The target is a DUF2867 domain-containing protein from Bacteroidales.

Target sequence: MKIKSIPIPTDSLTNKYLPADYSDVFTCGITSDTLPTPDDIIIGIFTDMPGWVNMLFKLRNFLVRFVGLKGNKGDNSQLENCIRSGGKYGVVSVPDKSDHETVLLLEDRHLNAYLSIHIMDTTTNAWDVSLITVVHFNNKLGNIYFTVIKPFHKIVVKSMLKRVLSKLTL

Starting minibinder sequence: EEDDDDEITEEEEQRALAFYVFLILSFQLYNDLTEKLGDSEETKIIFFILASIMLAVVLLILAKQ

All structures and binding outcomes described here are computational estimates, and none has been measured.

In the first round, predicted binding with isoleucine in place of the binder's Ala16 is impaired. Both side chains meet target Ile155 from the first helix, so the extra bulk finds no new partner and may crowd the site. The starting design remains the parent, the design on which the next round builds.

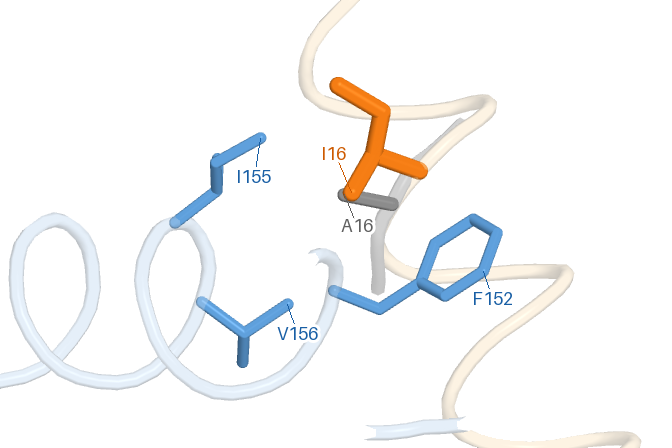
Isoleucine (orange) in place of Ala16 (gray), with target Phe152, Ile155 and Val156 in blue. In every panel, a dashed line is a polar contact in that particular model; the discussion ignores those that don't recur across predictions.

According to the structural model, isoleucine in place of Leu23 leaves binding about the same. This first-helix position keeps target Ile149 and Phe152 and trades Val148 for Tyr145, apparently an even exchange of hydrophobic contacts.

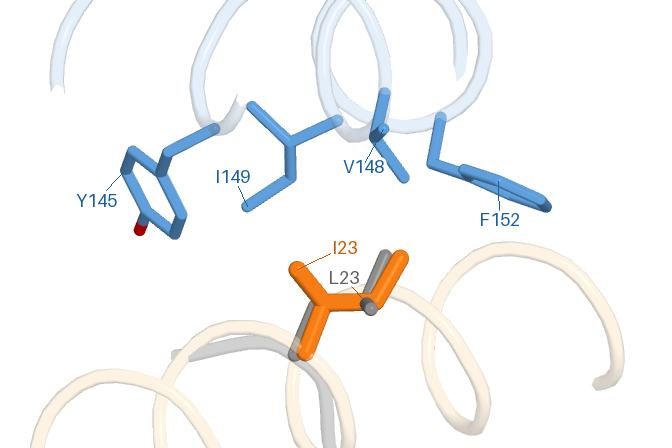
Isoleucine in place of Leu23, with target Tyr145, Val148, Ile149 and Phe152.

For the variant with tyrosine in place of Gln14, the modelled interface binds much as before. The ring rests against target Trp52, which glutamine only grazes, but the added contact brings no evident advantage.

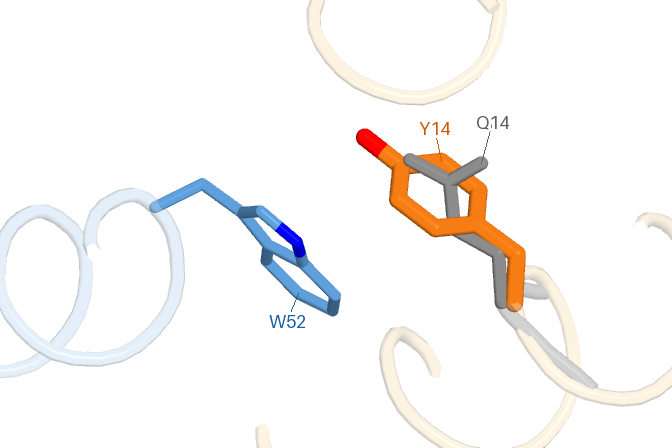
Tyrosine in place of Gln14, with target Trp52.

With glutamine in place of Asp4, affinity is expected to stay put. In the binder's N-terminal loop, aspartate forms a salt bridge with target Lys158 and a backbone hydrogen bond with Ile3. Glutamine holds no lasting contact, suggesting that these interactions contribute little.

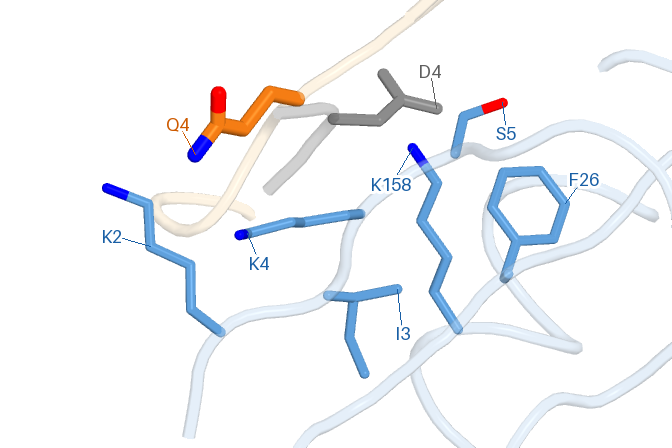
Glutamine in place of Asp4, with target Ile3, Lys4, Ser5 and Lys158.

Predicted binding with leucine in place of Asp5 is preserved. Leucine merely brushes target Ile3, giving up aspartate's backbone hydrogen bond to that residue and its salt bridge with target Lys162. The loop again seems to matter little, and the parent is unchanged.

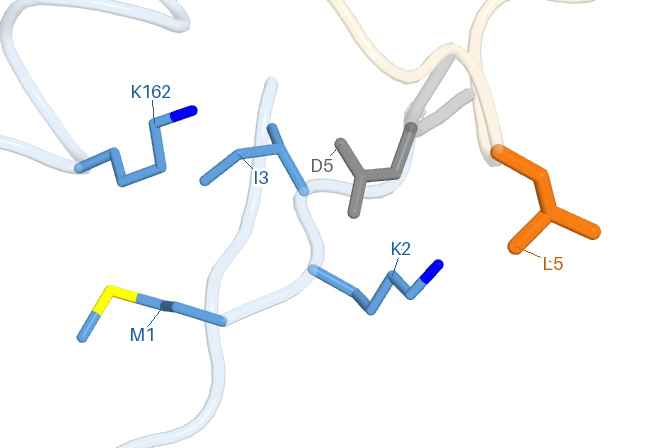
Leucine in place of Asp5, with target Lys2, Ile3 and Lys162.

In the model, histidine in place of Phe27 increases binding. The new ring in the first helix stays against target His110 and Tyr145, loses Leu141 and adds a hydrogen bond to Asp108. A polar ring probably suits this acidic neighbor better than a purely hydrophobic one, and the variant becomes the parent.

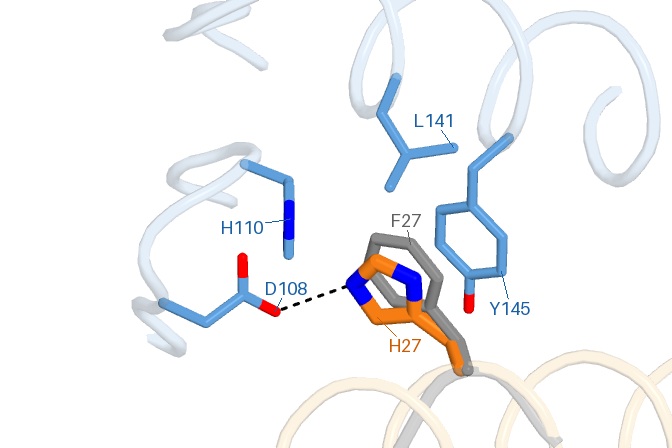
Histidine in place of Phe27, with target Asp108, His110, Leu141 and Tyr145.

For the variant with alanine in place of Glu13 and threonine in place of Leu29, both in the first helix, the interface is predicted to bind better. Alanine gives up a hydrogen bond to target Ser159, while threonine makes one to target Arg60, which leucine hardly reaches. The new bond may outweigh the lost one, but neither substitution is tested alone. Both are carried forward.

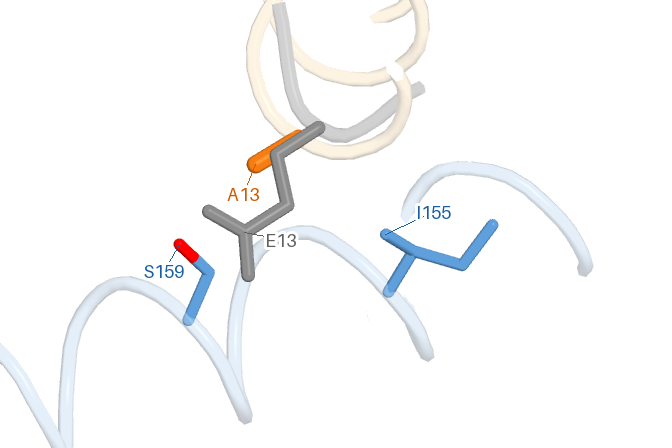
Alanine in place of Glu13, with target Ile155 and Ser159.

With leucine in place of Lys36 and glutamate in place of Ile61, affinity is expected to decrease. Leucine keeps contact with target Leu69 but loses lysine's hydrogen bond to the Gly68 backbone. On the second helix, glutamate abandons the patch that isoleucine covers, target Trp52, Met55 and Leu56. A charge probably suits that nonpolar surface poorly, though either substitution could be responsible, and neither is kept.

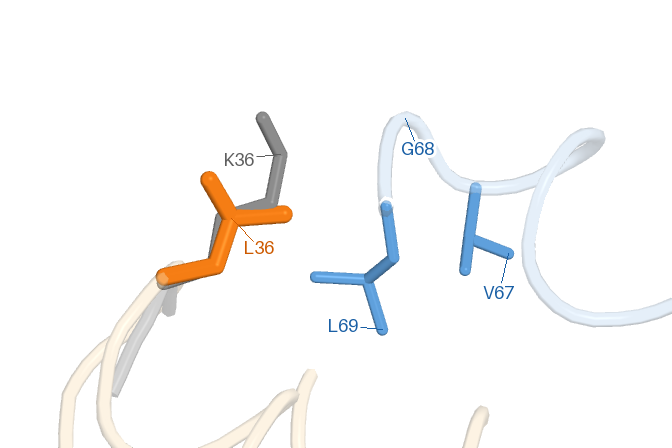
Leucine in place of Lys36, with target Val67, Gly68 and Leu69.

Computed binding with valine in place of Ala16 is impaired. Valine reaches target Phe152 as well as Ile155, but binder Ile8 loses its hold on target Ile155 and Lys158, and binder Tyr20 loses its hydrogen bond to target His153. Like isoleucine, this β-branched residue may be too bulky here.

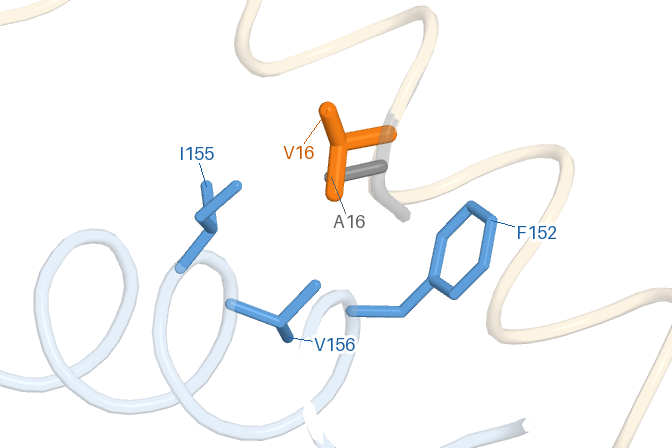
Valine in place of Ala16, with target Phe152, Ile155 and Val156.

According to the model, phenylalanine in place of Leu50 increases binding. From the second helix, leucine only skims target Leu63, Val64 and Val67, whereas the ring lies against Arg60 and Leu63. Binder Met54 also gains contact with target Leu56 and Leu59. The larger side chain appears to fill a loosely packed space, and this variant becomes the parent.

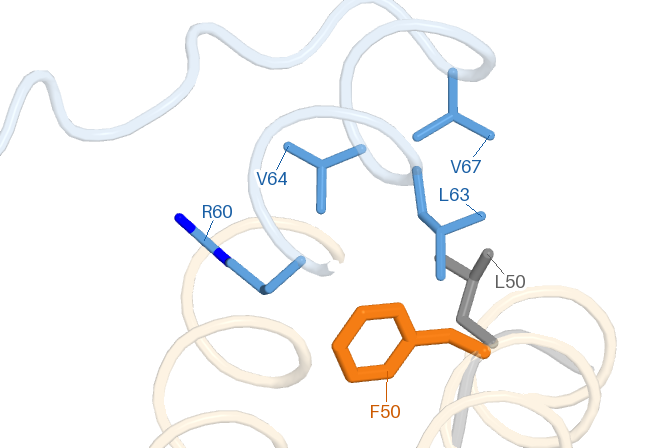
Phenylalanine in place of Leu50, with target Arg60, Leu63, Val64 and Val67.

For the variant with leucine in place of Glu35, the predicted interface binds no differently. Late in the first helix, leucine makes fuller contact with target Arg109 than glutamate does, perhaps only making up for lost charge attraction.

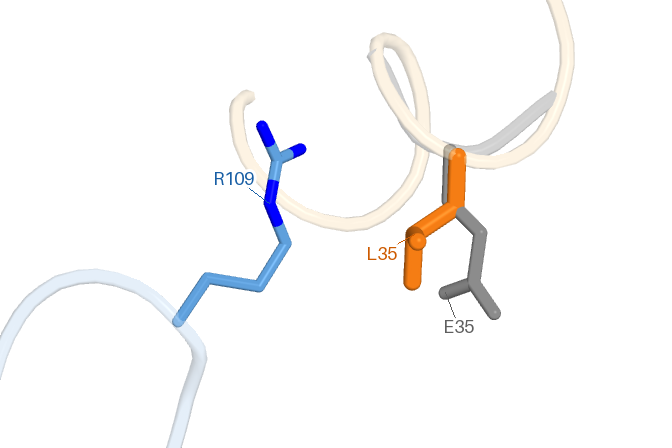
Leucine in place of Glu35, with target Arg109.

With isoleucine in place of both Asp32 and Leu33, affinity is expected to fall. Binder position 32 keeps target Leu69 but loses its salt bridge with Arg60, and position 33 slips almost clear of Leu69. Binder Thr29 also loses its hydrogen bond to Arg60. Removing these partners of the arginine is a plausible cause, despite a new bond to it from binder Gln28, but the round does not separate the substitutions.

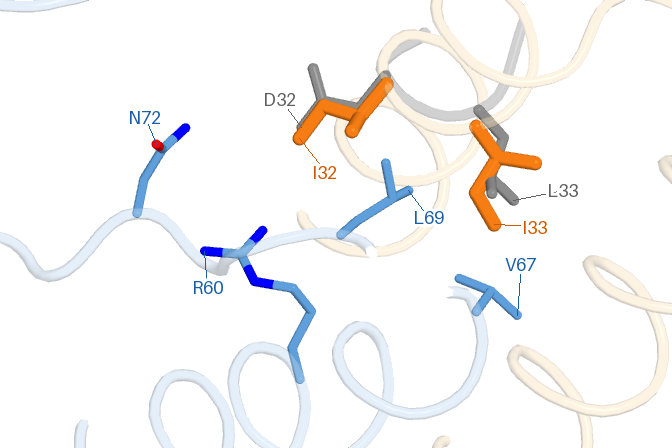
Isoleucine in place of Asp32 and Leu33, with target Arg60, Val67, Leu69 and Asn72.

Predicted binding with glutamate in place of Asp6 is preserved. The charge is the same, and neither residue engages the target steadily from this loop position.

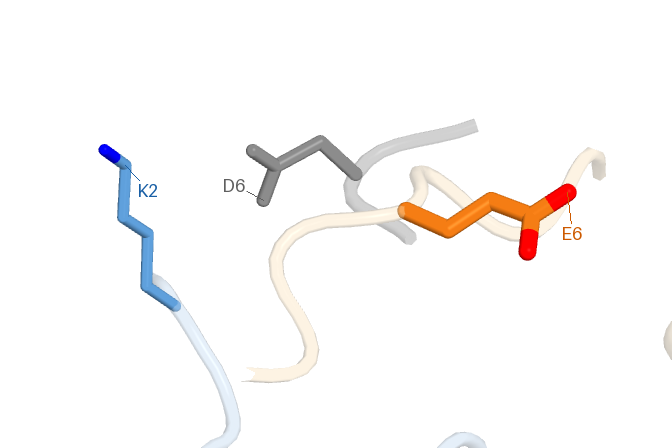
Glutamate in place of Asp6, with target Lys2.

In the model, leucine in place of Asp4 leaves binding essentially unaffected. Aspartate's contacts with target Ile3 and Lys158 give way to glancing ones with Ile3 and Lys4. As with glutamine, the position appears tolerant.

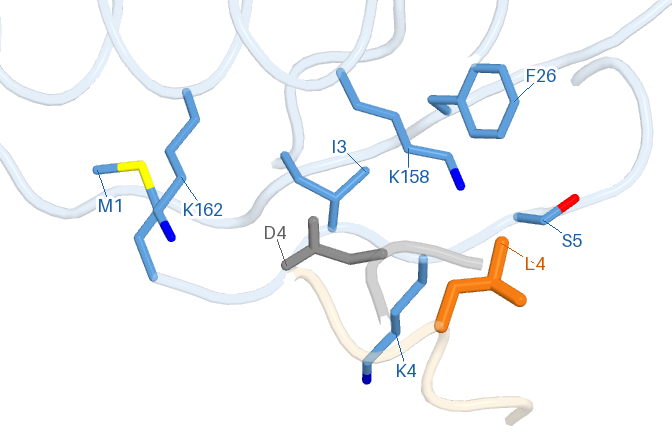
Leucine in place of Asp4, with target Ile3, Lys4 and Lys158.

For the variant with serine in place of Ala16, the modelled interface binds about as well as that of the parent, which is retained. Serine keeps the contact with target Ile155 and is close to alanine in size, supporting the inference that bulk matters more than polarity here.

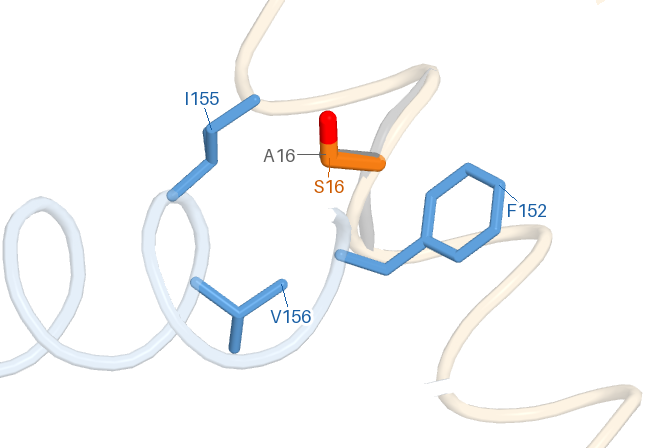
Serine in place of Ala16, with target Phe152, Ile155 and Val156.

With serine in place of Ala18 and arginine in place of Ile61, affinity is expected to decrease. Both positions still touch target Trp52, but arginine loses isoleucine's contacts with Met55 and Leu56. This again suggests that the patch disfavors a charged partner, although serine may share the responsibility.

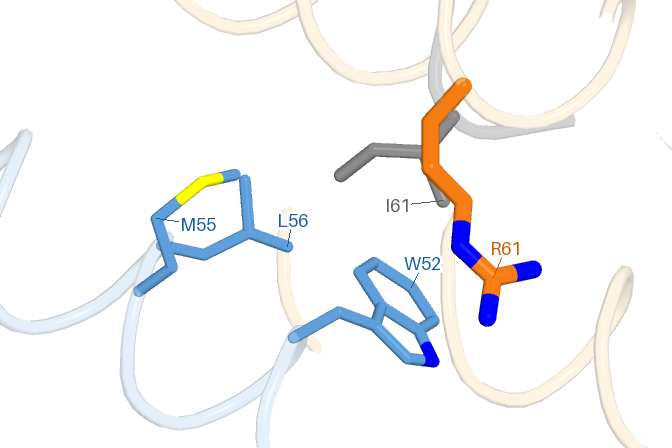
Arginine in place of Ile61, with target Trp52, Met55 and Leu56.

Predicted binding with phenylalanine in place of Leu17 is impaired. The ring keeps this first-helix position's contacts with target Pro50, Trp52, Val53 and Val156 and adds Met49, so the contacts alone do not explain the decline.

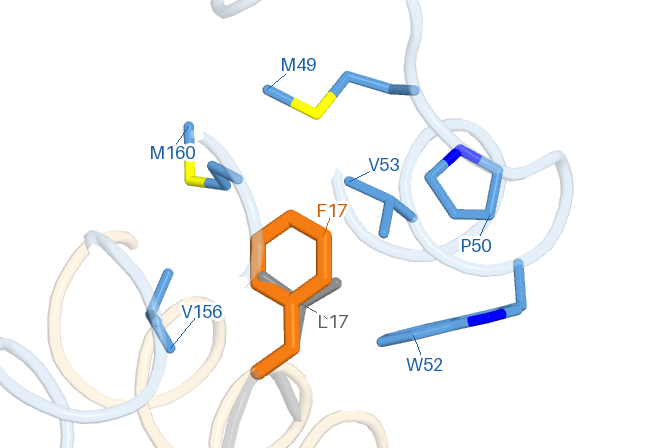
Phenylalanine in place of Leu17, with target Met49, Pro50, Trp52, Val53 and Val156.

The best design overall carries alanine in place of Glu13, histidine in place of Phe27, threonine in place of Leu29 and phenylalanine in place of Leu50. Its interface is modelled with confidence, and it is predicted to bind far better than the starting design.

Final sequence: EEDDDDEITEEEAQRALAFYVFLILSHQTYNDLTEKLGDSEETKIIFFIFASIMLAVVLLILAKQ

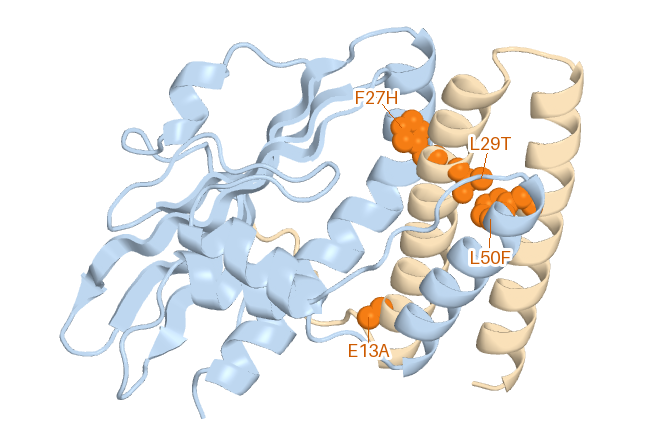
The final complex, with the target in pale blue, the binder in pale orange and the side chains that differ from the start as orange spheres.

The predictions favor a binder whose two helices cover the target's nonpolar surface with hydrophobic side chains. On the first helix, Leu17, Val21 and Leu25 meet the patch around target Trp52, Val53, Leu56 and Phe57, while Phe19, Tyr20 and Leu23 gather around target Phe152. On the second, phenylalanine is preferred to leucine at position 50, beside target Arg60 and Leu63, with Met54 and Ile61 extending the hydrophobic face. Polar groups are favored where they have a charged partner: histidine at binder position 27 for target Asp108 and, judging only from paired substitutions, Thr29 and Asp32 for target Arg60.

The predictions also favor keeping binder position 16 small, as alanine or serine. They argue against valine or isoleucine there, phenylalanine at position 17 and, less certainly, a charge of either sign at position 61. The substitutions tried in the binder's acidic N-terminal loop make little predicted difference, which suggests that the helices carry the interface.